Client: Which surface of the target, S-adenosylmethionine decarboxylase proenzyme, does this 93-residue minibinder cover?

Target: MIVGRHIIAELYGVKEELIAKEEVVRSIVEEVVDKAELTKVGSVYKQFNPHGVTGIVLIAESHVSIHTWPEYGLVNLDIFTCGDTSKVEKAFKLFLEKFKPESYRHYVLDRG

Starting binder: GPTPAEVARKRREMREFIAEREKEYNGASEEEQLRLLDENEREADRLMDRLNASVLNKGELSDVEIVVFAETMYWNLFLAKSRSELEEVLRRQ

Modelled complex:
């Protein structure tokens, strides 16, 4: 029985304007979390100087984490949830739609 | 808050910690690599759990905690890639 699903991804060729500033990254991440029906408990975002954003969104027994390097057009995503694992897949698909990377790598780990 | 020197020291410590484990993994037999992946994935999970708890409790991350987060995410990418590759090797046998 699978009790959790973990997607770890690296997105390439993401437009700088989507990943340089905290306000923009936060808006994207919060929309994805909401549309994937992940129940947010809390979140923290930090803007790096000169560019780049780190974000952590806490979901009950789970998390969504992001770190961006706008100078490389690079996004790292870490999406984990217990329970309804289809939400992790939905969240990842939504991140791809929002960030529109030129390419990406990802790994799906089922915990169980 | 932490000084730039403390942040730099923590980054160096994390990089050394991770590099040592990557070296151990790369030098191990396939059987030992499975065990190491399980152990290292748990350690990375513990690091992330502590950061998540800090976010919940304080509503922010210090500059040192951000370093731990960034390095741990990078380490998780290595671990996930390594597991995918190892499982493929074992499947072919």
């Amino acid at each position: 029985m699978i009790v959790g699903r973990h997607i770890i991804a690296e997105l390439y060729g993401v437009k700088e304007e989507l990943i340089a500033k905290e306000e923009v990254v936060r808006s994207i991440v919060e929309e994805v979390v909401d549309k994937a029906e992940l129940t947010k408990v809390g979140s923290v975002y930090k803007q790096f100087n000169p560019h780049g954003v780190t974000g952590i969104v806490l979901i009950a027994e789970s998390h969504v984490s992001i770190h961006t390097w706008p100078e490389y057009g690079l996004v790292n995503l870490d999406i984990f949830t217990c329970g309804d694992t289809s939400k992790v897949e939905k969240a990842f698909k939504l991140f791809l739609e929002k960030f529109k990377p030129e390419s990406y790598r990802h790994y799906v780990l089922d915990r169980g | 808050g932490p000084t730039p020197a403390e942040v730099a020291r923590k980054r160096r410590e994390m990089r050394e910690f991770i590099a040592e484990r990557e070296k151990e993994y790369n030098g191990a037999s396939e059987e030992e690599q499975l065990r190491l992946l399980d152990e290292n994935e748990r350690e990375a999970d513990r690091l992330m759990d502590r950061l998540n708890a800090s976010v919940l409790n304080k509503g922010e991350l210090s500059d040192v905690e951000i370093v731990v987060f960034a390095e741990t995410m990078y380490w998780n990418l290595f671990l996930a890639k390594s597991r995918s590759e190892l499982e493929e090797v074992l499947r072919r046998q």

Consultant: It covers a face of beta strands, mainly with its third helix and partly with its second. All structures and binding effects here are predictions, not measurements. Each variant is built on and compared with the incumbent, the best design so far.

Client: Binder A70, in helix 3, only grazes target H67. Is the A70F variant predicted to bind less well than the start?

Consultant: No, better, so A70F is kept. The ring lies against target H67 and W69, probably filling space that alanine leaves open. Elsewhere, binder F69 gains contact with target G55, and binder V55 loses target L58.

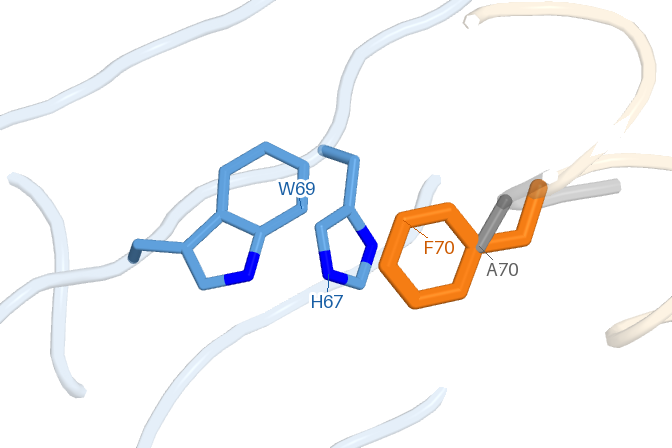
A70F beside target H67 and W69, with the old side chain gray, the new one orange and target residues blue. Dashes in these pictures mark polar contacts in a single prediction; the text follows the consensus of the predictions, so the two can differ.

Client: Binder N52, in helix 2, rests on target L58. Is N52I a help, a hindrance, or neither?

Consultant: A hindrance to predicted binding, so the incumbent stays. No reliable bound arrangement emerges. The branched side chain may fit poorly here, but that is a guess.

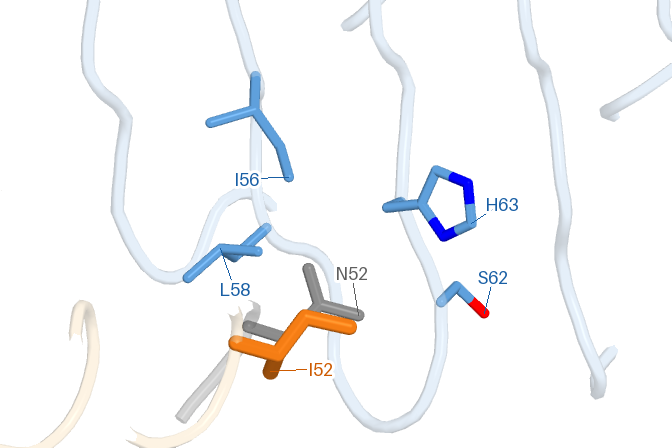
N52I with target I56, L58, S62 and H63.

Client: Binder G59, in a loop, just brushes target S43 and V44. What does G59S do to predicted affinity?

Consultant: Reduces it sharply, and the binder's placement becomes uncertain. The loop may need a backbone shape that glycine adopts more easily than serine. G59 stays.

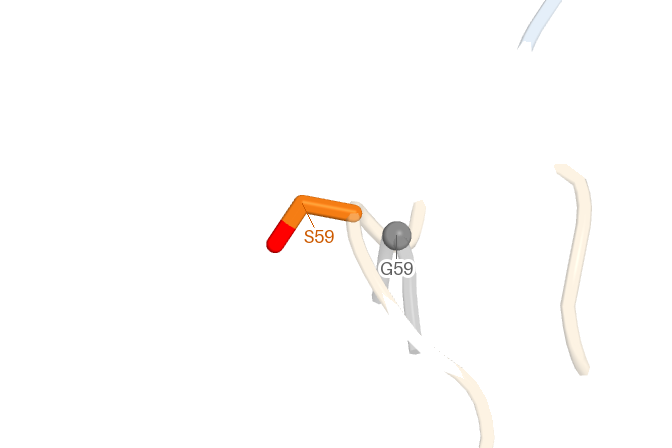
G59S, with no target residue near enough to draw.

Client: Binder E22, in helix 1, has no lasting contact with the target. Will the target be bound less tightly after E22M?

Consultant: Yes, far less tightly in the prediction, so E22 stays. There is no dependable model of the complex, and contacts don't explain the loss.

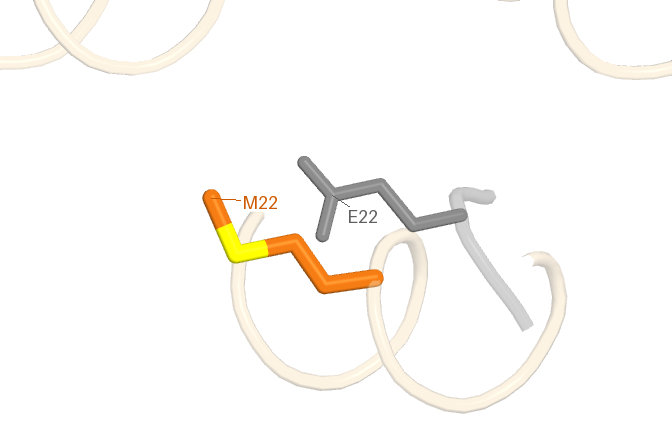
E22M, with no target residue within drawing range.

Client: Binder F69, in helix 3, sits against target T54, G55, I56 and S65. Suppose F69L is introduced. What happens to binding?

Consultant: It is predicted to improve greatly, and F69L joins the incumbent. Leucine touches only target T54 and I56. The smaller side chain may let the helix settle more comfortably, despite touching less.

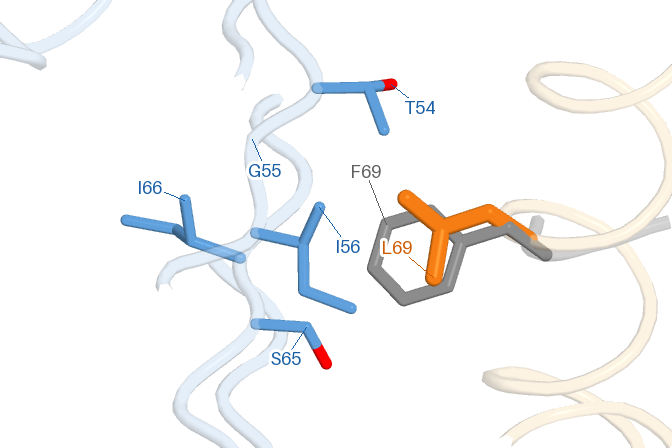
F69L among target T54, G55, I56, S65 and I66.

Client: Binder A80, further along helix 3, meets target I8 and Y107. Does the A80I variant bind less well than the incumbent?

Consultant: Yes, much less well, as modelled, so alanine stays. Isoleucine adds target V108 and L109 to those contacts, while binder K81 ends up near the like charge of target R105. The extra bulk probably disturbs a close fit.

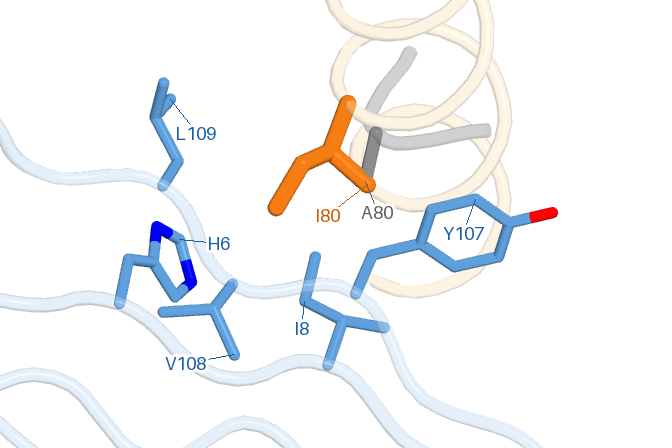
A80I with target H6, I8, Y107, V108 and L109.

Client: Binder D45, in helix 2, forms a salt bridge with target R111. What is your verdict on D45E: help, hindrance, or neither?

Consultant: Neither, really, for predicted binding, and D45 stays. Glutamate makes no persistent target contact, which suggests that this bridge contributes little.

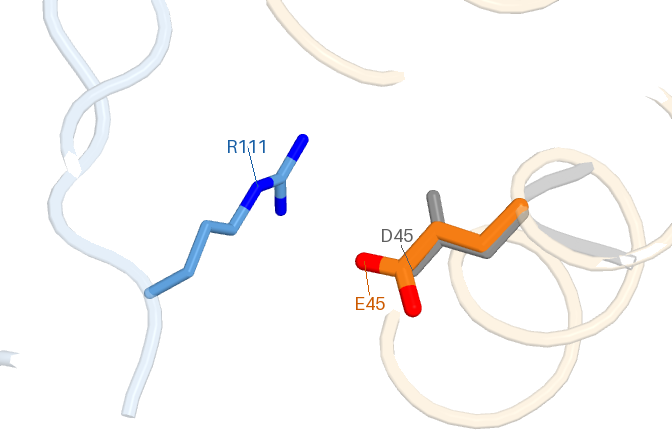
D45E and target R111.

Client: Binder K81, in helix 3, leans on target Y107. What does K81W do to affinity?

Consultant: Reduces it greatly, by the prediction, so lysine stays. Tryptophan still touches target Y107, so the contacts offer no clear explanation.

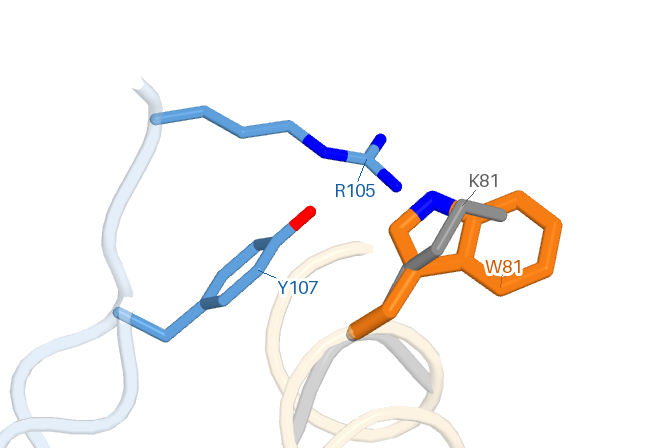
K81W near target R105 and Y107.

Client: Back to binder N52, against target L58. Will the target be held less tightly after N52G?

Consultant: No, more tightly, as computed, and N52G is carried forward. Glycine hardly reaches target L58. Together with N52I, this suggests that leaving room here matters more than adding hydrophobic surface, even though glycine usually costs helix stability.

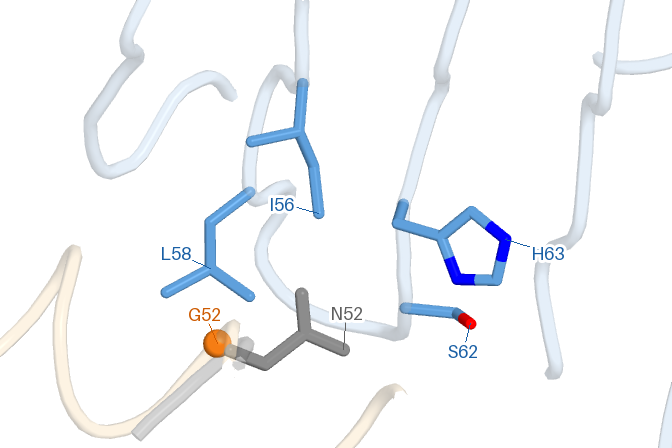
N52G with target I56, L58, S62 and H63.

Client: Binder F70 lies against target H67 and W69. Suppose it becomes aspartate, F70D. What happens?

Consultant: Probably little change in modelled binding, so F70 stays. Aspartate touches target T54 and hydrogen-bonds to it and to H67. Those bonds may make up for the ring's packing, giving two ways to use a site that alanine scarcely reaches.

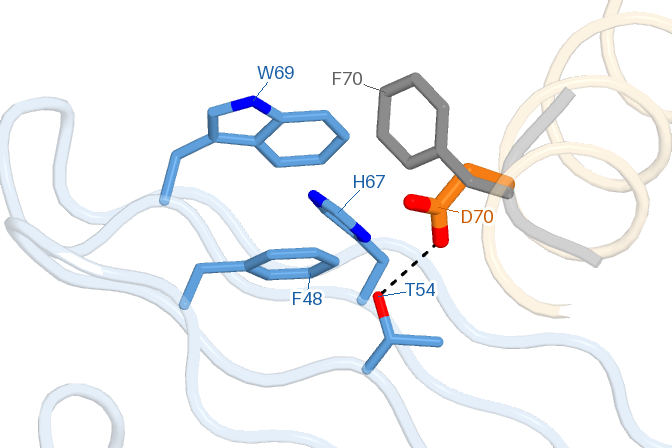
F70D among target F48, T54, H67 and W69.

Client: Binder Y74, in helix 3, touches and hydrogen-bonds to target W69 and N76. Does the Y74E variant bind less well?

Consultant: No, about as well in the prediction, and Y74 stays. Glutamate still touches target W69 and bonds to target N76, which may be enough to replace tyrosine.

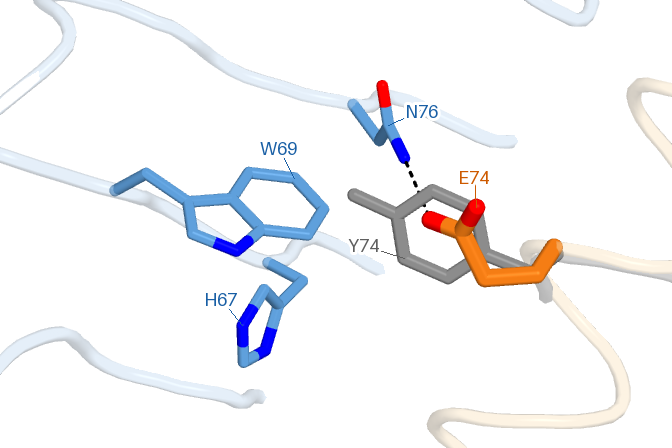
Y74E beside target H67, W69 and N76.

Client: Binder R11, in helix 1, makes no consistent target contact. Does R11N help, hinder, or do neither?

Consultant: Neither, for computed binding, so R11 stays. Asparagine also fails to engage the target. Binder F70 loses its contact with target W69, apparently at little cost.

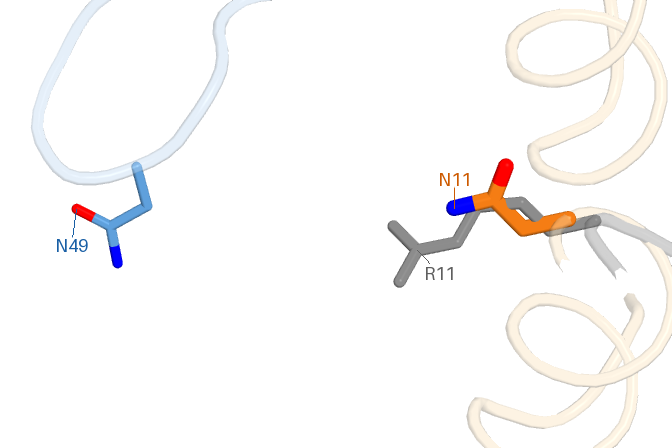
R11N and target N49.

Client: Binder D63, early in helix 3, has a salt bridge to target K46. What does D63Y do to expected affinity?

Consultant: Lowers it a great deal, so D63 stays. Tyrosine rests against target K46, and binder V55 regains target L58, but neither seems to compensate for the lost charge pairing.

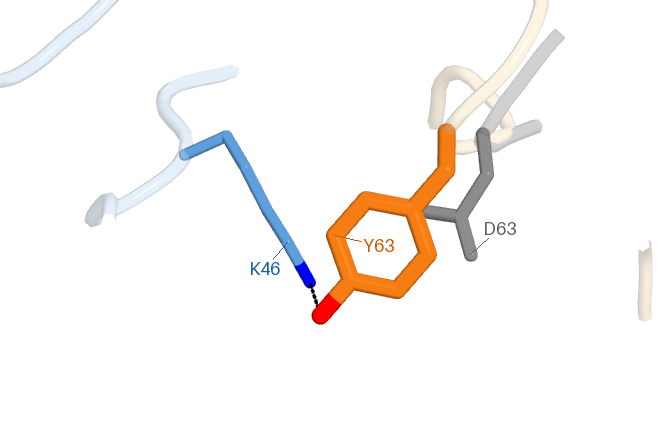
D63Y and target K46.

Client: Binder L69 contacts target T54 and I56. Is binding predicted to be looser after L69H?

Consultant: Yes, looser, so leucine stays. Histidine hydrogen-bonds to target T54 and S65 and touches I56 and S65, while binder I66 picks up target T54. Like phenylalanine, it may fit less well as a rigid ring, and burying its polar atoms may cost more than the bonds repay.

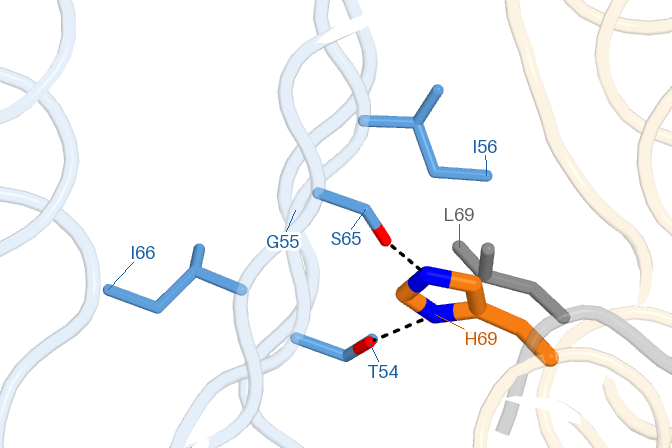
L69H among target T54, G55, I56, S65 and I66.

Client: Binder V55, in helix 2, lies across target G42, S43 and V44. Suppose V55N is made. What becomes of binding?

Consultant: It is expected to weaken severely, so valine stays. The variant cannot be placed on the target with confidence. A polar amide is probably a poor substitute for valine's hydrophobic contact with this strand.

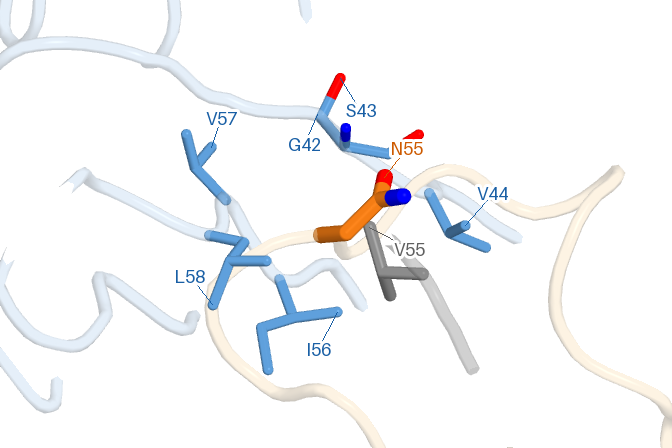
V55N laid onto the incumbent's pose, with target G42, S43, V44, I56, V57 and L58.

Client: Binder L56, next along the helix, only skims target V41 and L58. Does the L56Y variant bind less well?

Consultant: No, about equally well, as predicted, so L56 stays. Tyrosine makes fuller contact with both target residues, without evident benefit.

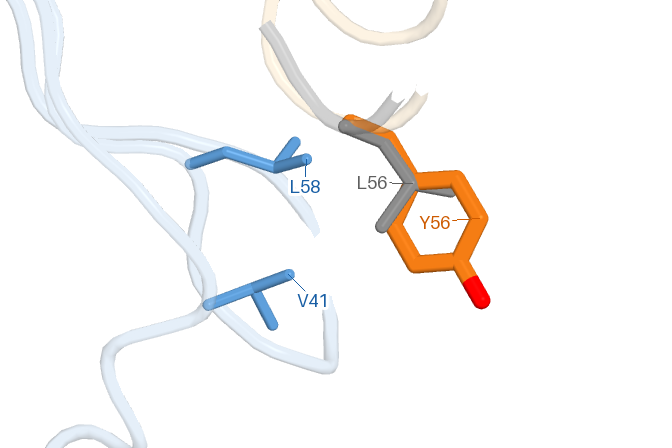
L56Y beside target V41 and L58.

Client: Which design is best overall?

Consultant: The one carrying N52G, F69L and A70F. It is predicted to bind far better than the start, with a confidently modelled interface.

Final binder: GPTPAEVARKRREMREFIAEREKEYNGASEEEQLRLLDENEREADRLMDRLGASVLNKGELSDVEIVVLFETMYWNLFLAKSRSELEEVLRRQ

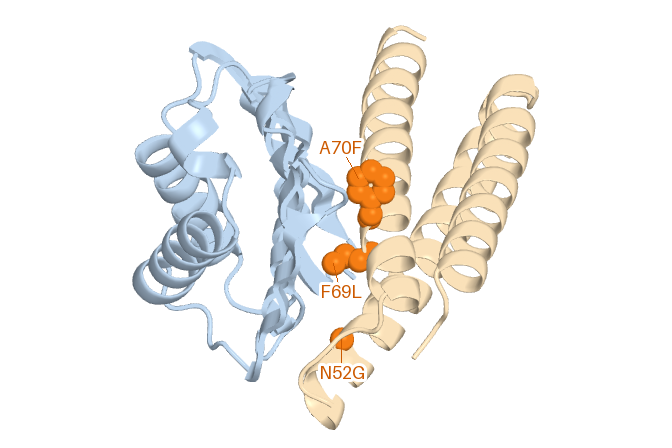
The final complex, with the target pale blue, the binder pale orange and side chains that differ from the start as orange spheres.

Client: What does this target want from a binder?

Consultant: The predictions favor a helix fitted closely to the strands, with side chains of the right size. On the binder, that means leucine rather than phenylalanine or histidine at 69, over target T54 and I56, and a small alanine at 80, against target I8 and Y107. Position 70 does well when it engages target H67, through either phenylalanine's packing or aspartate's hydrogen bonding. Binder M73, on target S65, I66, H67 and N76, and binder L77, on target I8, E10 and Y107, also line the interface, though no variant tests them.

Around that core, the predictions favor binder D63 paired with target K46, hydrophobic V55 against target G42 to V44, and glycine at binder 52 and 59. Binder positions 11, 45, 56 and 74 tolerate the one change tried at each. Avoid isoleucine at 52 or 80, serine at 59, asparagine at 55 and tyrosine at 63. Keep binder E22 and K81 too, since E22M and K81W sharply lower predicted binding for unclear reasons. On this surface, extra contact alone is a poor guide to predicted affinity.